The target is a DUF1824 family protein from Pseudomonas.

Target sequence: MDTCQSFSTVEIKNLVFQHLCDCSPAQQVVFAACRVPFYACTRLRFGEPEDVLVVAELPNGILYFGEGDEGFGLGLPDGQGRLHCQGQYALALTQALSRAGFHR

Starting binder sequence: PRRPTRRERKLERVRQALGAAERIHRQAVDYVRGADPSDTEAIAEVVAAAIDLMAWRLEFMLEQLQ

Predicted starting complex, target first:
């Protein structure tokens, strides 16, 4: 799995959609309403910067895909264009949405 | 078995995208069939989201077939 250090935008789009199929209809409504054209951002975790790909801007956090994590996480913007990791990361999309308060 | 060509990889991504769109469609239909008909706003939101996500998959498939 982790033999590639980067995922193409094509691969991430396909992966996001496959994860959406495991989300509930209510979760899909939230994602559809909040999804953005994917953009790169820097995530800080214990002061460690990593590039992540933002896929949605939820009311209570930024939903991103971490290539190094091979999974999704939530971040809070710091006002300087970076994201502070909020809790668990490397989650399935449905788990990340649930942690943001959008339960199955 | 030989490695897939670039064209074969693109067609596989299209087939996967179509399958995912079909699952989204089926999930929305199942939701509507199981929903209380009086929940008109919730039903509309689920249907609208499914249409948006399927359209997003169609855009993806067109990109692959370029």
């Amino acid at each position: 799995m982790d033999t590639c250090q980067s995922f193409s935008t094509v691969e991430i789009k396909n992966l996001v959609f496959q994860h959406l199929c495991d989300c509930s209809p209510a979760q899909q409504v939230v994602f559809a309403a909040c999804r953005v054209p994917f953009y790169a951002c820097t995530r800080l975790r214990f002061g460690e910067p990593e590039d992540v790909l933002v896929v949605a801007e939820l009311p209570n956090g930024i939903l991103y895909f971490g290539e190094g994590d091979e999974g999704f996480g939530l971040g809070l913007p710091d006002g300087q264009g970076r994201l502070h990791c909020q809790g668990q990361y490397a989650l399935a999309l449905t788990q990340a949405l649930s942690r943001a308060g959008f339960h199955r | 078995p030989r490695r897939p060509t670039r064209r074969e990889r693109k067609l596989e991504r299209v087939r996967q995208a179509l399958g995912a769109a079909e699952r989204i469609h089926r999930q929305a239909v199942d939701y509507v069939r199981g929903a209380d008909p009086s929940d008109t706003e919730a039903i509309a939101e689920v249907v609208a989201a499914a249409i948006d996500l399927m359209a997003w998959r169609l855009e993806f498939m067109l990109e692959q077939l370029q």

All structures and changes in binding described here are computed predictions, not laboratory measurements.

What does R to E at position 23, in the binder's first helix, do to the starting design? Computed binding goes up. Both side chains rest against the target's C21, so the visible changes lie elsewhere. The binder's Q16 gains a backbone hydrogen bond to the target's Q18, and its R57 trades a hydrogen bond to the target's N14 for one to the backbone of the target's F17. The binder's A17 now meets that phenylalanine, while its I24 and L53 lose touch with it. The charge reversal may let the helices settle differently, although the contacts do not show why. The edit is kept, and this design becomes the running best.

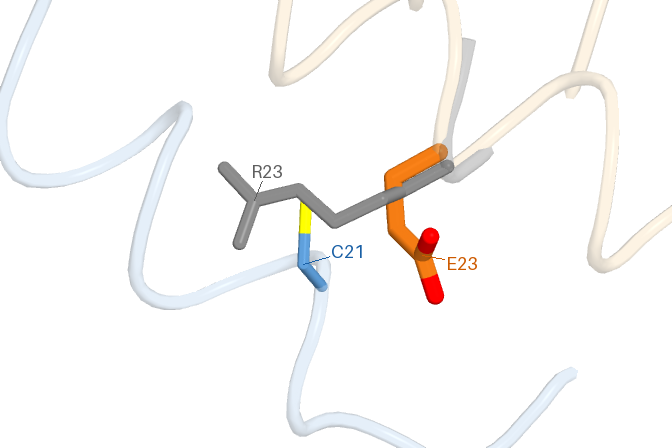
R to E at binder position 23 beside the target's C21, with the old side chain gray, the new one orange and target residues blue. Each close-up shows one of several predicted models, with close polar atoms joined by dashes; the text counts only contacts that most of the models share.

How does the running best respond to V to Y at position 46, in the second helix? Predicted affinity stays about the same. Valine touches the target's P25, and tyrosine reaches further, to Q28 and V29 as well. Meanwhile, the binder's L53 shifts from the target's Q28 to F31. The ring evidently finds room, but covering more surface brings no predicted gain, and valine stays.

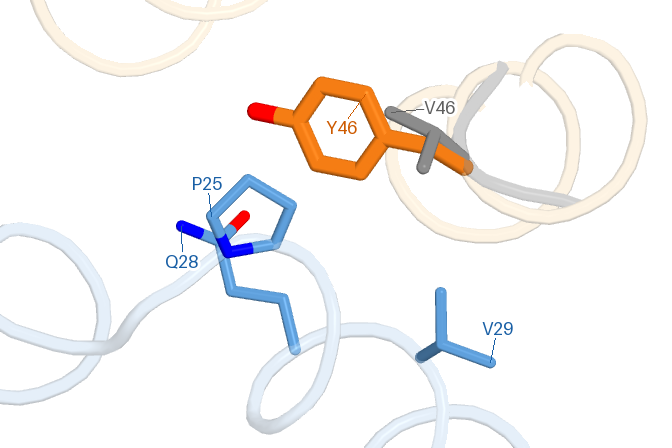
V to Y at binder position 46, with the target's P25, Q28 and V29.

What follows from F to H at position 60, further along the second helix? The design is expected to be a much weaker binder. Phenylalanine lies against the target's V10, K13, N14 and F17. Histidine reaches the same residues and even forms a hydrogen bond with N14, although the binder's R13 and Q16 lose their contacts nearby. A smaller, polar ring is probably a poor cover for this largely nonpolar patch. The edit is dropped.

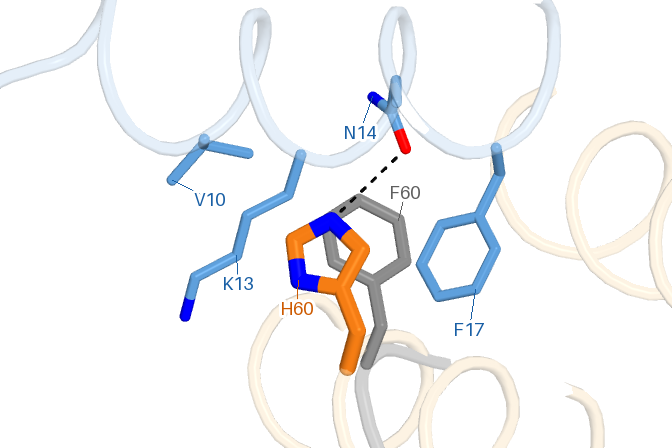
F to H at binder position 60, with the target's V10, K13, N14 and F17.

Suppose the edit is D to R at position 52, also in the second helix: what happens? Predicted affinity decreases sharply. Aspartate forms a salt bridge with the target's R35, whereas the arginine variant cannot be placed on the target with confidence. Losing the acid is a likely cause, and putting one positive charge next to another may add to the cost. The running best keeps D52.

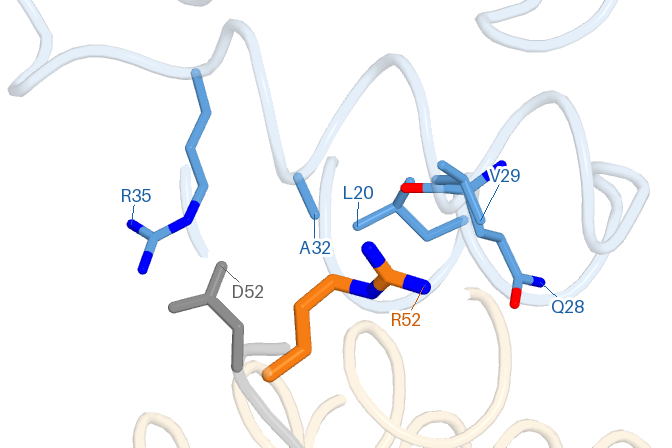
D to R at binder position 52, laid onto the earlier design's pose, with the target's L20, Q28, V29, A32 and R35.

What is the effect of E to W at position 63, near the end of the second helix? The variant is predicted to bind far worse. Glutamate only grazes the target's K13 in the running best, though it forms a salt bridge with it in the starting design. With tryptophan, no reliable arrangement of the complex emerges. A bulky, uncharged ring may be ill suited beside the lysine, but so light a contact hardly explains so large a loss. Glutamate remains.

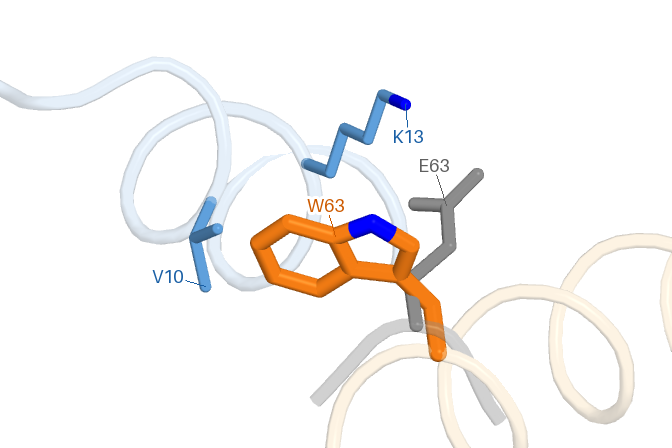
E to W at binder position 63, with the target's V10 and K13.

Next door, what does Q to E at position 64 do? Computed binding hardly moves. Glutamine brushes the target's V10, and the similarly shaped glutamate sits against it more fully. The binder's I24 and L53 regain the target's F17, and the binder's W56 reaches the target's K13, while the binder's R13 and Q16 lose their contacts. These exchanges appear to balance, and the edit is not carried forward.

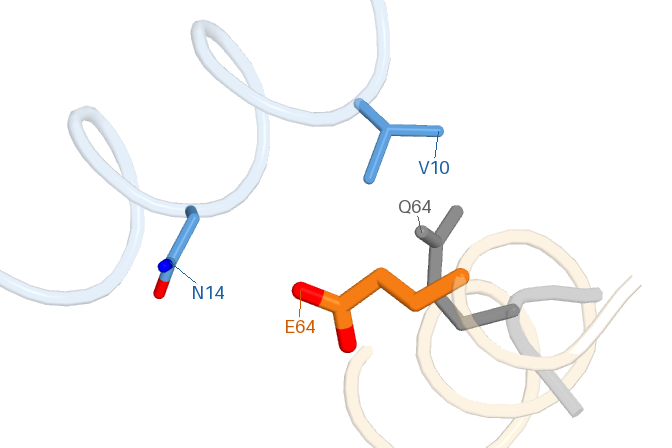
Q to E at binder position 64, with the target's V10 and N14.

How does R to N at position 13, in the first helix, fare? The design is expected to bind about as well as the running best. The long arginine leans on the target's V10. Asparagine gives up that contact, and the position instead makes a backbone hydrogen bond with the target's N14. Neither arginine's reach nor its charge seems essential, but with nothing gained, it stays.

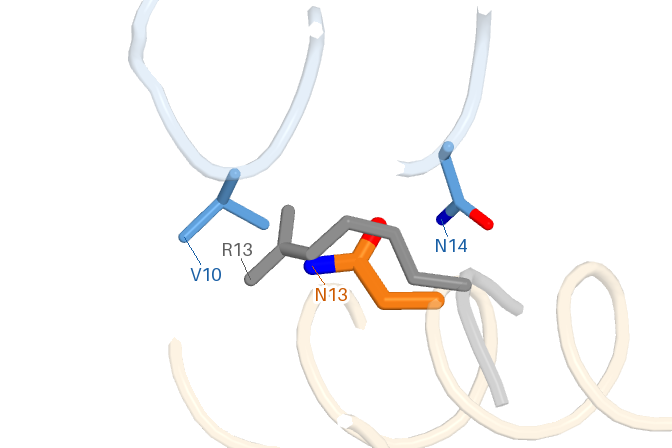
R to N at binder position 13, with the target's V10 and N14.

What comes of F to M at position 60, in the second helix? Computed binding goes down, though less than with histidine. Methionine keeps the target's K13 and F17 but loses phenylalanine's contacts with V10 and N14. The binder's R13 and Q16 again let go, and a restored salt bridge between its E63 and the target's K13 does not make up the difference. Together, these trials suggest that the site wants both nonpolar character and a broad face, and methionine offers only the first. F60 is retained.

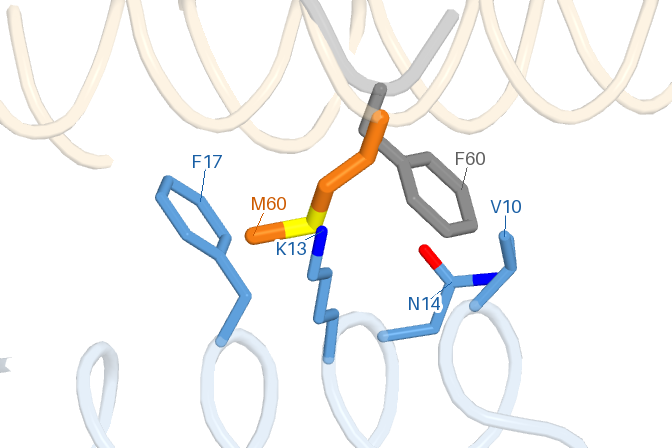
F to M at binder position 60, with the target's V10, K13, N14 and F17.

What happens with I to H at position 24, in the first helix? The variant is expected to be a far weaker binder. Isoleucine sits against the target's C21, and with histidine the position of the binder on the target becomes uncertain. A rigid, flat ring may fit badly in a space suited to a compact aliphatic side chain. The edit is discarded.

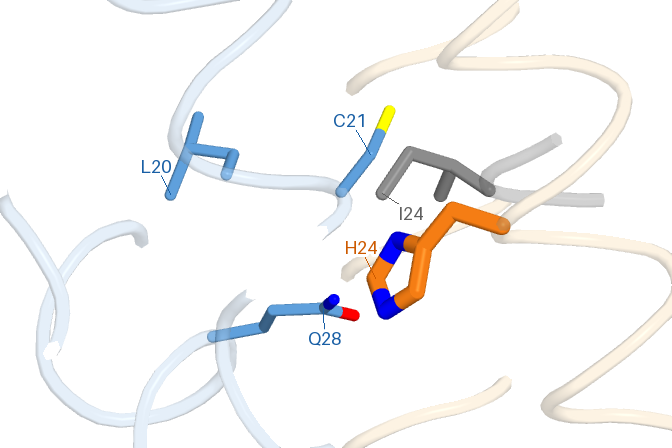
I to H at binder position 24, laid onto the earlier design's pose, with the target's L20, C21 and Q28.

What does E to D at position 45, early in the second helix, change? Predicted affinity is essentially unchanged. Both acids touch the target's V29, so shortening the side chain by a carbon preserves the charge and the contact. Its exact length seems to matter little, and the running best keeps glutamate.

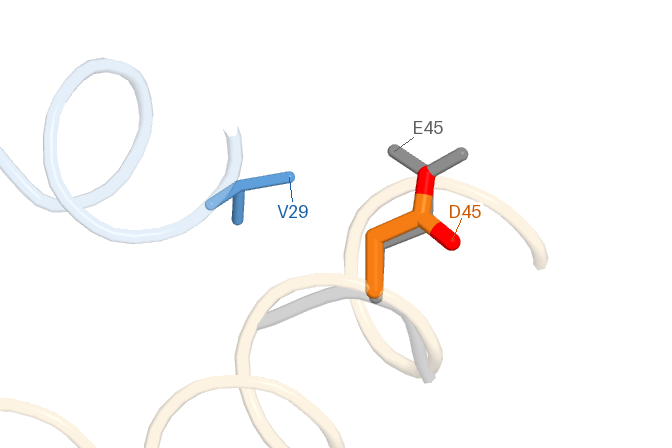
E to D at binder position 45, with the target's V29.

Back in the first helix, how does I to W at position 24 turn out? Computed binding goes down steeply. Despite its size, tryptophan only skims the target's C21 and Q28, whereas isoleucine rests properly against C21. The binder's Q27 adds some packing against that cysteine, to no avail. Since a polar ring and a largely nonpolar one both do poorly, shape is a more likely explanation than polarity alone. Isoleucine stays.

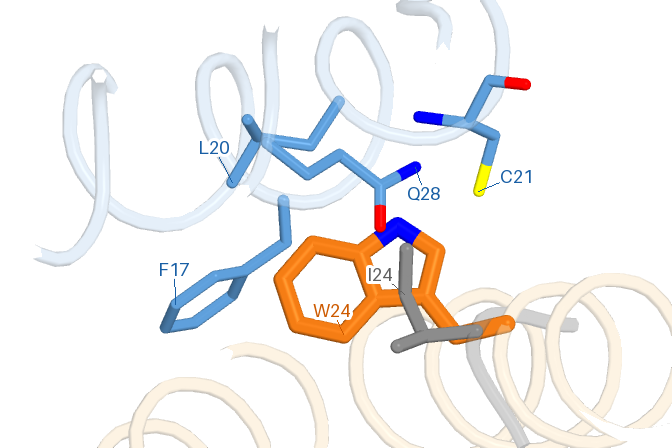
I to W at binder position 24, with the target's F17, L20, C21 and Q28.

What is the result of R to A at position 33, also in the first helix? The variant is predicted to bind neither better nor worse. Neither arginine nor alanine makes a lasting contact with the target, and both suit a helix, which probably explains the indifference. The edit is not adopted.

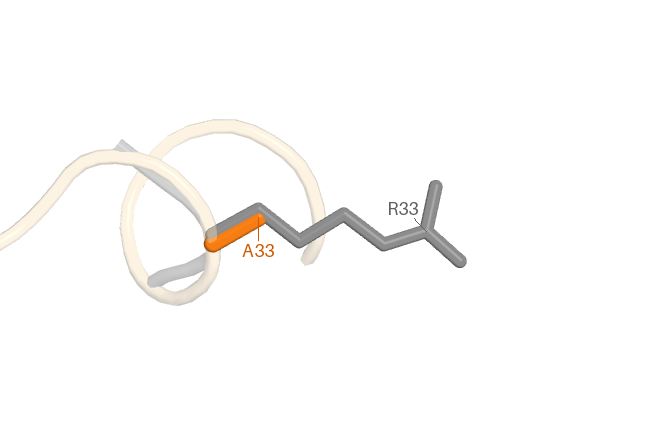
R to A at binder position 33, with no target residue close enough to be drawn.

Where does V to L at position 46, in the second helix, lead? Predicted affinity decreases greatly. Leucine touches the target's P25 just as valine does. The binder's L53 loses the target's Q28, but that also happens in trials with no predicted cost, including the one with tyrosine here. Nor can bulk alone be blamed, since tyrosine is larger. The contacts leave this result unexplained, and valine is kept.

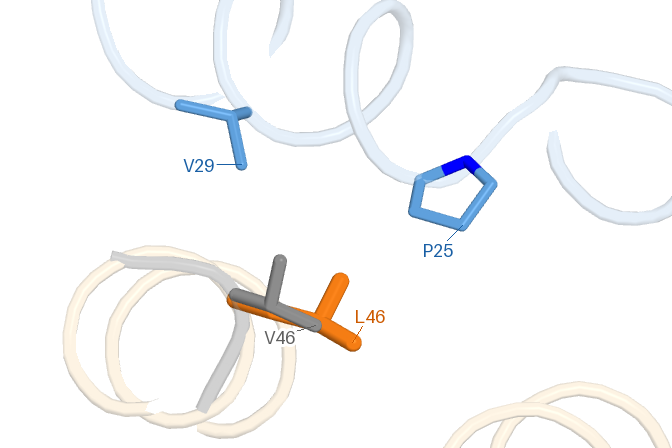
V to L at binder position 46, with the target's P25 and V29.

How does the design take W to V at position 56, in the second helix? It is predicted to bind much worse. Tryptophan spreads across the target's V16, F17, F31, R35 and F38, a site rich in aromatic and other nonpolar surfaces. The valine variant yields no dependable model of the complex. Valine is hydrophobic too, but probably far too small to fill this space, which marks W56 as a likely anchor. It stays.

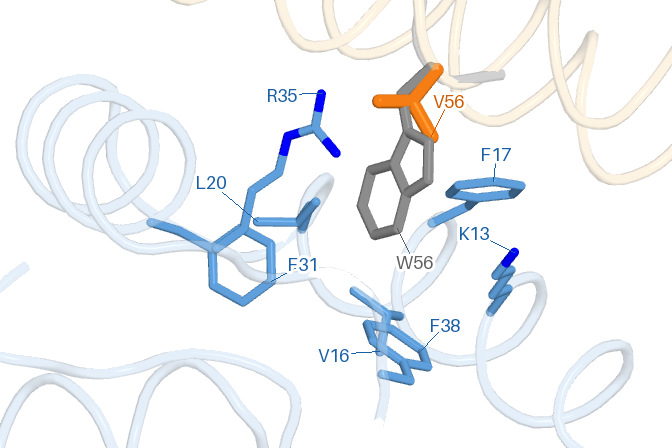
W to V at binder position 56, laid onto the earlier design's pose, with the target's K13, V16, F17, L20, F31, R35 and F38.

One helical turn earlier, what does D to P at position 52 bring? Computed binding goes down by a large margin. The salt bridge to the target's R35 disappears, and proline makes only glancing contact with the target's A32. The binder's R57 also loses its hydrogen bond to the backbone of the target's F17. As with arginine, the missing acid is a plausible cause, and proline may distort the helix besides. The edit is set aside.

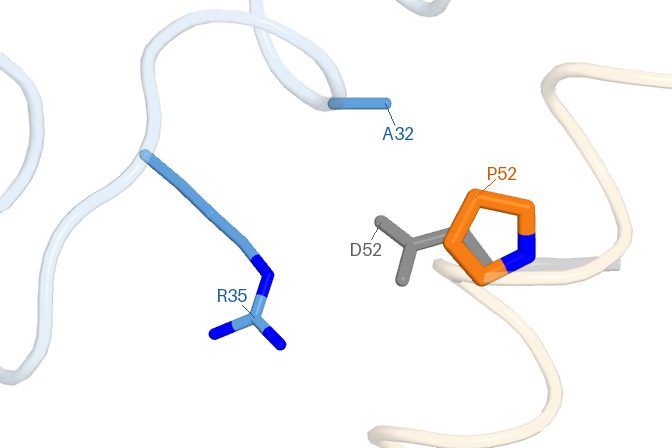
D to P at binder position 52, with the target's A32 and R35.

And what of D to I at position 52? The design is expected to be a much weaker binder. Isoleucine cannot form aspartate's salt bridge with the target's R35, and the modelled binder has no trustworthy placement. Isoleucine brings neither a positive charge nor proline's backbone constraint, so the simplest reading of all these variants is that the aspartate itself matters. D52 remains.

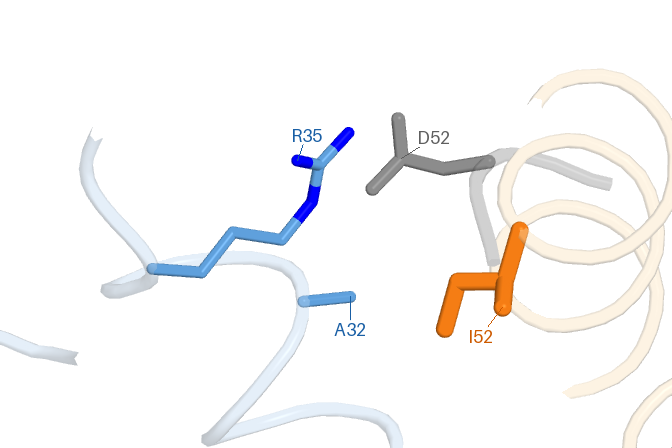
D to I at binder position 52, laid onto the earlier design's pose, with the target's A32 and R35.

What happens after Q to L at position 16, in the first helix? Predicted affinity holds about level. Leucine cannot make glutamine's hydrogen bond to the target's N14, but the backbone hydrogen bond to the target's Q18 survives. The binder's R13 also picks up a backbone hydrogen bond with that same N14, which may compensate. The running best keeps glutamine.

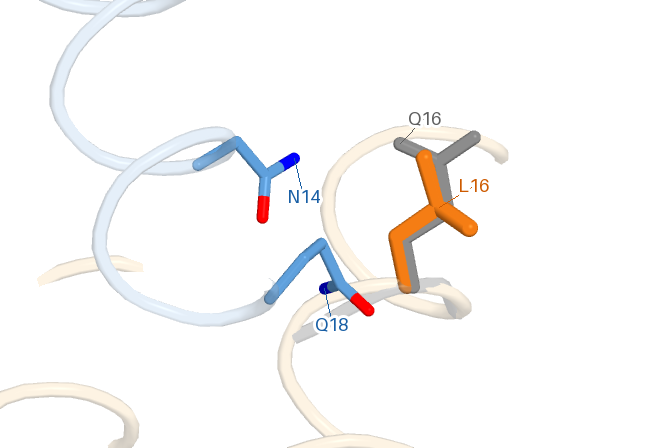
Q to L at binder position 16, with the target's N14 and Q18.

How does R to I at position 57, in the second helix, play out? The variant is predicted to bind better. Arginine lies against the target's F17 and forms a hydrogen bond to its backbone. Isoleucine gives up the bond and keeps the packing, while the binder's I24 loses contact with the target's C21. No new contact accounts for the gain, but a compact hydrophobic side chain may suit the phenylalanine ring better than a flexible, charged one that is costly to bury. The edit is carried forward.

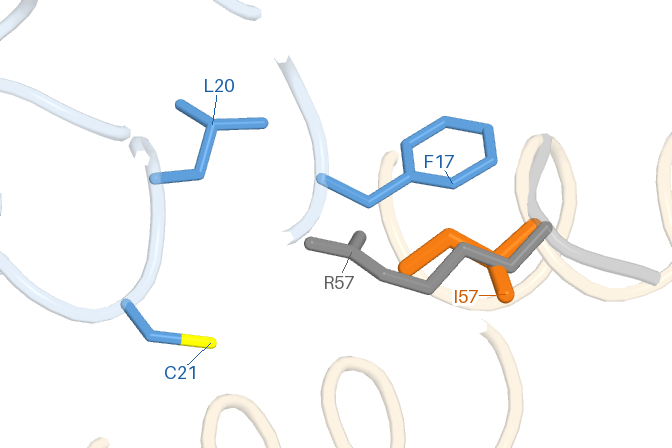
R to I at binder position 57, with the target's F17, L20 and C21.

The best design overall combines R to E at position 23 with R to I at position 57. It has a confidently modelled interface and is predicted to bind far better than the starting design.

Final binder sequence: PRRPTRRERKLERVRQALGAAEEIHRQAVDYVRGADPSDTEAIAEVVAAAIDLMAWILEFMLEQLQ

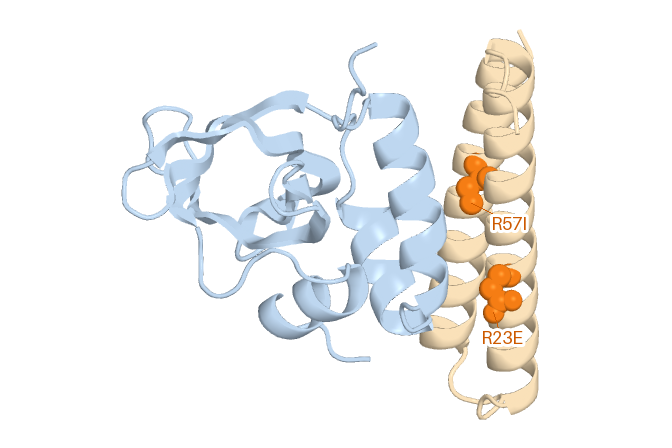
The whole final complex, with the target pale blue, the binder pale orange and the side chains that differ from the start as orange spheres.

For this target, the predictions favor a nonpolar core around its F17. The binder's W56 and F60 appear to carry that core, and both call for large, hydrophobic aromatic side chains. Isoleucine is preferred to arginine at binder position 57, and the binder's A17 and A20 meet the same target ring. Further along, the binder's L53 covers the target's L20, Q28 and A32, and its Q27 forms hydrogen bonds with the target's Q28 and C21 backbone, though neither position is tested here.

Around the core, the predictions favor acids at binder positions 23, 52 and 63, isoleucine at 24, and valine or tyrosine at 46. The binder's D52, E63 and I24 are not among the final model's clear contacts, yet every replacement tried for them in the preceding design is costly. Binder positions 13, 16, 33, 45 and 64 tolerate the edits tried. The predictions argue against shrinking W56, giving F60 a polar ring or a flexible chain, removing the acid at 52, and placing rings at 24, tryptophan at 63 or leucine at 46.